Q: The target is an acyl carrier protein from Streptomyces.

Target sequence: MSDTTRSADLRDVMGQVLGVDASELADDFGPNQVATWTSLKHLELVVSLEEVYGVSLTQQDVRAMRSVAAVREILAGHGVTA

Starting binder: PSREFREAVREFFREELGKLPEEDFRGDEPSDETLDKILPILNEMYKKLSTPEERREALKILIEAIKERIREVNA

Here is the predicted structure of the unmutated complex.
Amino acid sequence: MSDTTRSADLRDVMGQVLGVDASELADDFGPNQVATWTSLKHLELVVSLEEVYGVSLTQQDVRAMRSVAAVREILAGHGVTA
Amino acid sequence: PSREFREAVREFFREELGKLPEEDFRGDEPSDETLDKILPILNEMYKKLSTPEERREALKILIEAIKERIREVNA
């Protein structure tokens, strides 16, 4: 019997914050590729990631969130597979 | 977090954001350069806080303070 309590999909979470469909977020996309990924949205994204995944992101983590792939790696460092 | 906590955090961010030039808040959004100035301010607050819950609440208050500052500068 598989565990059906799914972790939230990262691109769905990010898409909701950035106002884009998850399919528009390639792994190497960052603020230069996603026009809505502004500095203020960056901070809103930090709040959403912490709330959804139950993690506490450091200032170093926040600075390193420069692409979808980077966010995934940061979450993995906190024990989250998204 | 108590009302006193929230007020103290808001006052800290209002003071620190007030030290930045109004140009950093001109327009619809802070620039990447402005974000680079704001993150150290957040870190200074984080050093004063003990729990992840307090830190997340402080970040929410910072976001609100930035939005308020943008509205003030662009009014």

A: Every structure and outcome here is computed, and none is confirmed by experiment.

Q: Would swapping the binder's E29→Y and I63→F give me a better binder?

A: No, a far worse one is predicted. E29, in a loop, hydrogen-bonds to target T38, while I63, in helix 3, rests on target L43 and E44. The variant has no reliable placement, so neither swap can be singled out.

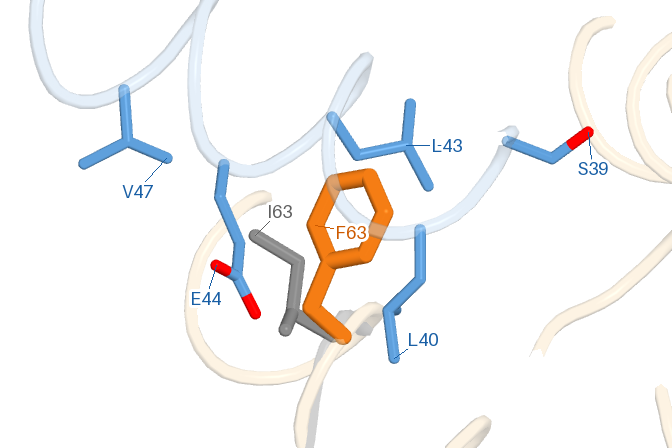
I63→F overlaid on the earlier pose near target L40, L43 and E44, with the old side chain gray, the new orange and target residues blue. Here and below, any dashes link polar atoms that lie close in one sampled model; a bond that most other predictions lack is treated as absent in the text.

Q: Could E29→V with I63→Y boost predicted binding?

A: No, predicted binding drops sharply, again without a dependable pose. Valine cannot make E29's side-chain hydrogen bond, and tyrosine may be too bulky for I63's spot.

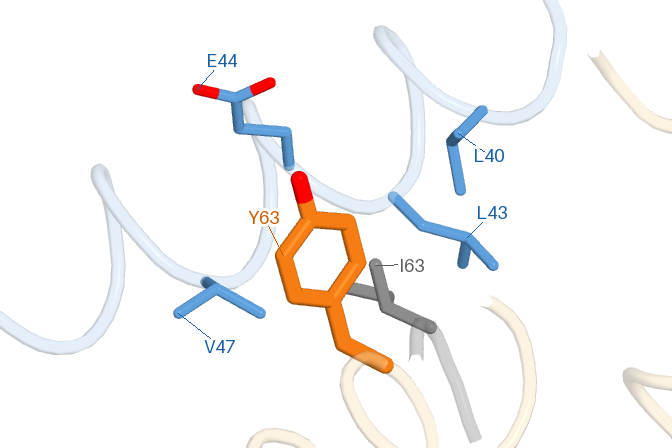
I63→Y near target L40, L43, E44 and V47.

Q: Good or bad for binding: R56→Y with L59→Y?

A: Very bad, in the prediction. In helix 3, R56 forms a salt bridge with target E50 and a hydrogen bond to V55's backbone, and L59 lies against target L43, V46 and V47. The tyrosines remove a charge and add bulk, but no trustworthy pose shows which matters.

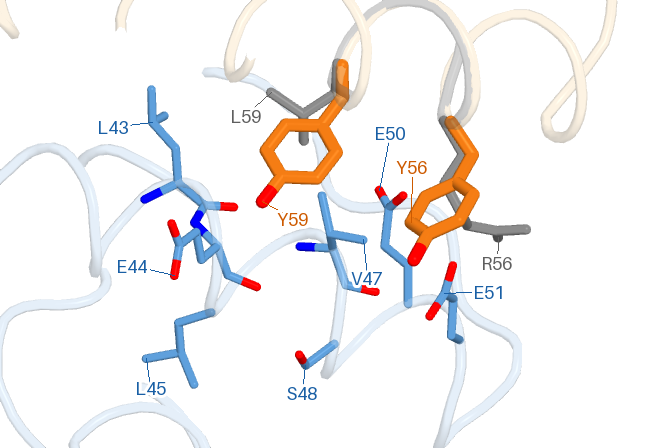
R56→Y and L59→Y overlaid on the earlier pose near target L43, V47, E50 and E51.

Q: Does I63→R make a stronger binder, a weaker one, or no change?

A: A much weaker one is predicted, with no settled pose. Arginine could in principle pair with target E44, but this lone swap suggests that compact, nonpolar packing against target L43 matters more.

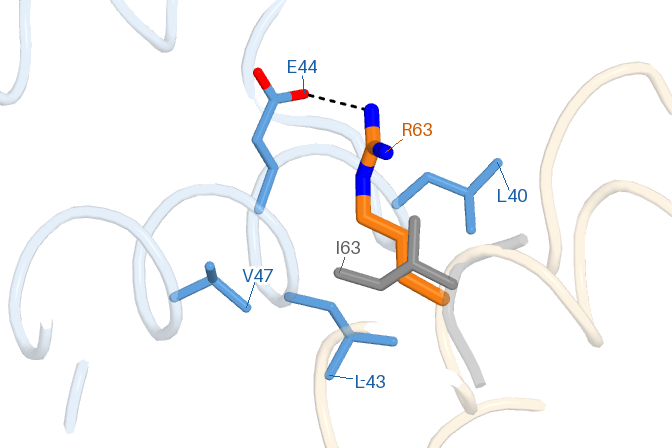
I63→R near target L43, E44 and V47.

Q: Does P30→I tighten or loosen the modelled complex?

A: It tightens it greatly. This loop proline offers a backbone hydrogen bond to target S39, whereas isoleucine packs against S39 and L40. The added nonpolar contact probably helps, perhaps along with a freer backbone. This becomes the running best, the base for the next step.

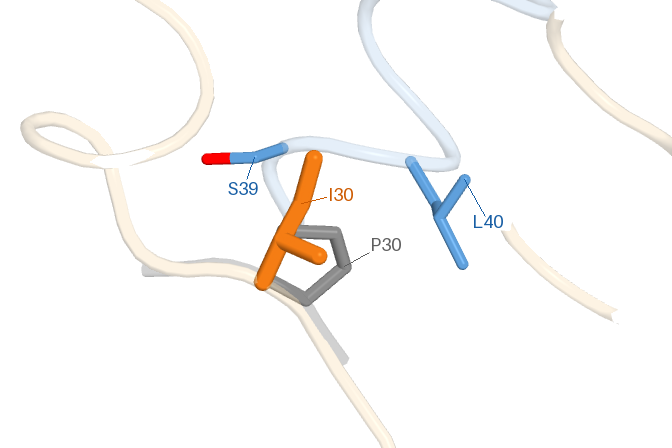
P30→I beside target S39 and L40.

Q: Would E29→K, L39→F and L59→K improve on that?

A: No, the predicted binder is far worse. K29 loses the hydrogen bond to target T38, and F39, in helix 2, moves from target R63 to Q59 and V62. K59 gains a salt bridge with target E50 but leaves L43, and binder D32 loses its bonds to target S39. The new charge pair apparently cannot offset the losses.

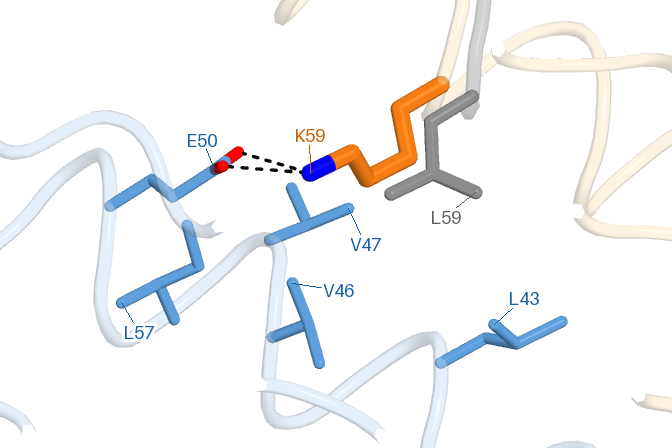
L59→K among target L43, V46, V47 and E50.

Q: Could P40→Y with L59→Y strengthen predicted binding?

A: No, predicted binding falls greatly. P40, in helix 2, only grazes target R63, and Y40 finds no lasting contact. Y59 keeps leucine's partners and hydrogen-bonds to target L43's backbone, but binder E29 and D32 each lose a hydrogen bond. The larger ring may disturb the fit.

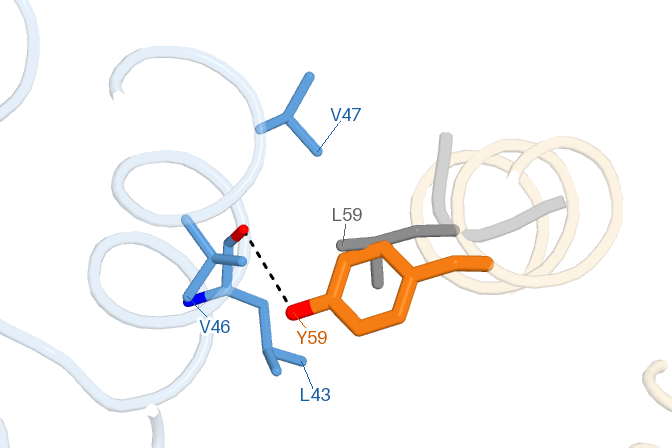
L59→Y against target L43, V46 and V47.

Q: Is L42→K good or bad for binding?

A: Bad, as modelled. L42, in helix 2, just brushes target Q59, while lysine reaches target V47 and forms a salt bridge with E50. The binder shifts, gaining some contacts but losing others with target S39 and R63, which may outweigh the bridge.

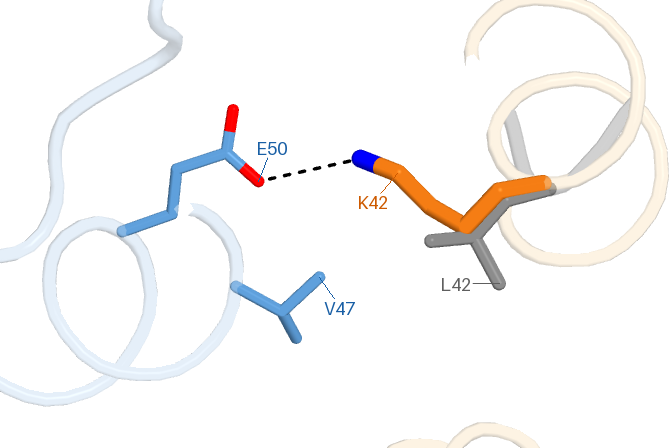
L42→K near target V47 and E50, with the old binder overlaid on the new pose.

Q: Stronger, weaker or unchanged with D32→S, P40→M and R56→P?

A: Much weaker, by prediction. S32, in helix 2, loses aspartate's hydrogen bonds to target S39, and M40 makes no steady contact. P56 gives up all of arginine's contacts, including the bridge to target E50, and may distort helix 3.

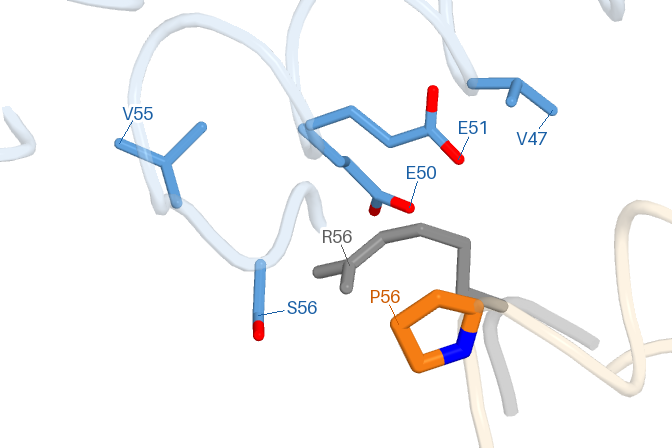
R56→P near target E50, E51 and V55.

Q: Do D32→W and P52→A tighten or loosen the modelled complex?

A: They tighten it. Tryptophan trades aspartate's hydrogen bonds for broad packing on target P31, W37, T38, S39 and H42. Position 52, in helix 3, hardly touches target S56 either way, so the large ring is the likelier cause, though it isn't tested alone. Both swaps join the running best.

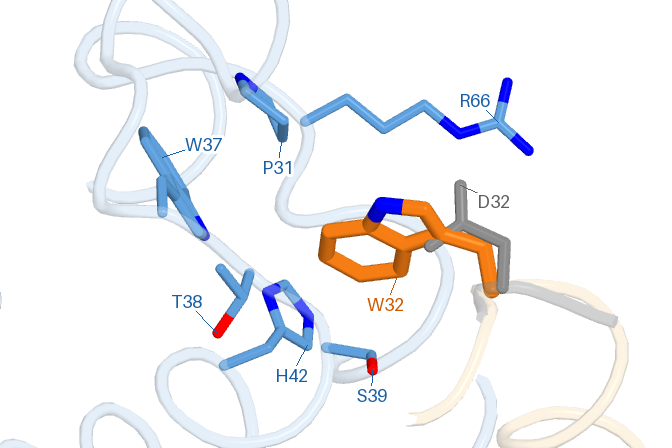
D32→W against target P31, W37, S39 and H42.

Q: Would R3→E, P40→D and N43→E give me a better binder?

A: Yes, a better one is predicted. D40 turns a glancing touch on target R63 into a salt bridge, and E43, also in helix 2, sits more fully against target Q59. Position 3, in helix 1, stays off the interface. Charge matching plausibly helps, though no swap is isolated. All three carry forward.

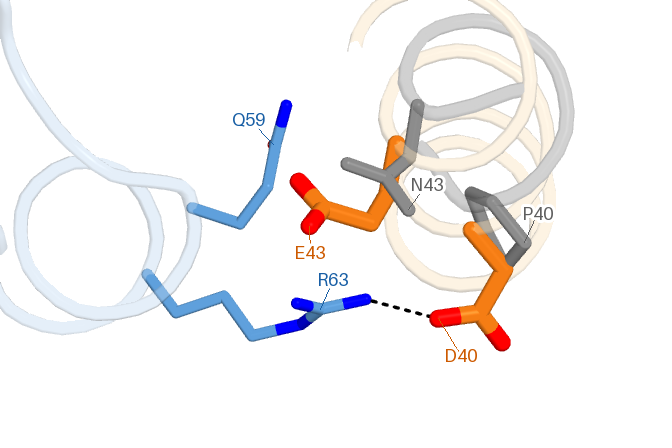
P40→D and N43→E beside target Q59 and R63.

Q: Could E29→I, W32→Y and L35→T boost predicted binding?

A: No, they are predicted to reduce it. I29 loses glutamate's hydrogen bonds to target T38, S39 and L40. Y32 hydrogen-bonds to target R66 but no longer covers T38 and S39. T35, in helix 2, bonds to target S39 but gives up leucine's packing on L43. The new polar contacts seem insufficient compensation.

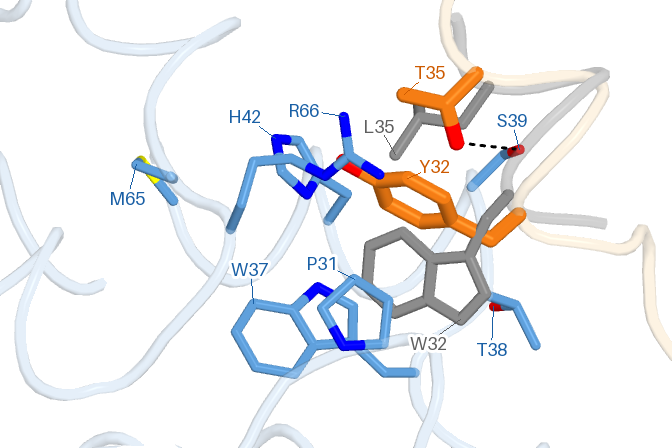
W32→Y and L35→T near target W37, S39, H42 and R66, with the old binder overlaid on the new pose.

Q: Good or bad: K60→R?

A: Neither, in the prediction. Both long, positive side chains reach from helix 3 to lie on target V47 and pair with E51. The running best keeps lysine.

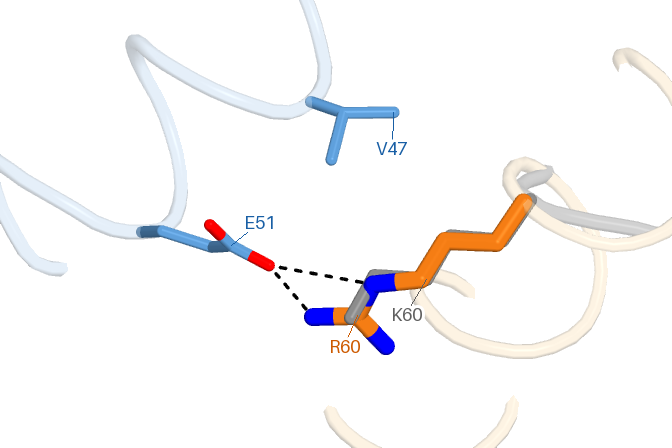
K60→R beside target V47 and E51.

Q: Stronger, weaker or unchanged with E16→K, D28→K and K48→H?

A: Essentially no change is predicted. Positions 16 and 48, in helices 1 and 2, make no stable target contact, and loop position 28 only skims target L40 before and after. None is carried forward.

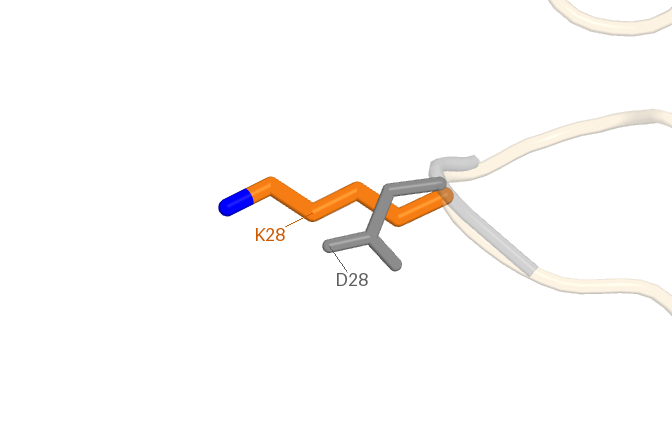
D28→K, with no target residue close enough to be drawn.

Q: Do I30→F and S31→D tighten or loosen the modelled complex?

A: They loosen it. In the running best, I30 touches target S39 and bonds to it through the backbone. F30 keeps this and adds target L40 and L43, while position 31 remains marginal. However, binder E29 loses contacts with target S39 and L40, and W32 leaves target R66, so the ring may be displacing its neighbours.

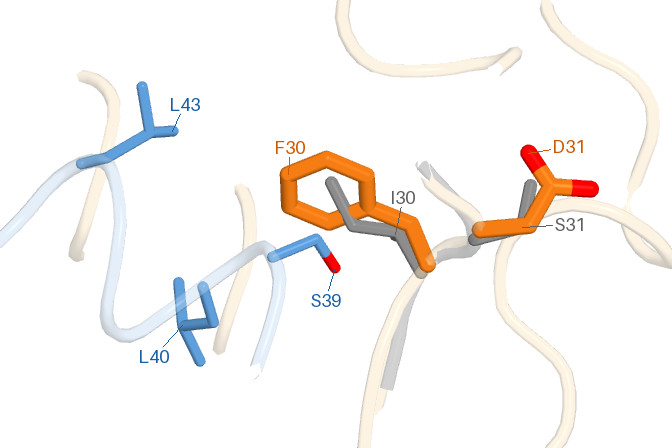
I30→F and S31→D near target S39, L40 and L43.

Q: Would L42→Q give me a better binder?

A: No, a roughly equivalent one is predicted. Leucine now rests against target Q59, and glutamine keeps that contact and adds a hydrogen bond. That bond may merely replace one with water. Leucine stays.

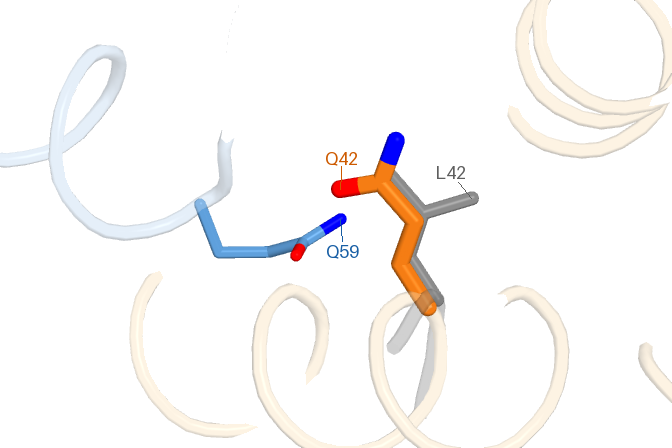
L42→Q beside target Q59.

Q: Which design is best overall?

A: The one carrying R3→E, P30→I, D32→W, P40→D, N43→E and P52→A. Its predicted binding is far better than the start's, and its interface is modelled with confidence.

Final binder: PSEEFREAVREFFREELGKLPEEDFRGDEISWETLDKILDILEEMYKKLSTAEERREALKILIEAIKERIREVNA

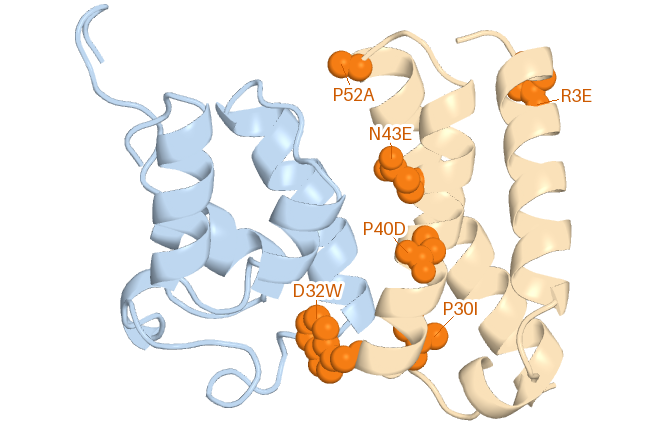
The final complex, with the target pale blue, the binder pale orange and side chains that differ from the start as orange spheres.

Q: What does this target want from a binder?

A: The predictions favor aliphatic side chains at binder L35, L39, L59, I63 and I66, covering target L40, L43, V46, V47 and V62. Around target S39, they favor hydrogen bonding from E29, isoleucine at 30 and a broad tryptophan at 32.

They also favor complementary charges: binder R56, lysine or arginine at 60, and K67 face target E50, E51 and E44, while binder D36 and D40 face target R63. Beside target Q59, the best design has E43, and leucine or glutamine serves at 42.

They disfavor arginine at 63 and lysine at 42. Designs that replace E29, R56 or L59, or put aromatic rings at 30 or 63, also fare worse, though always with other swaps present. An extra contact seems of little use when it costs those already holding the binder in place.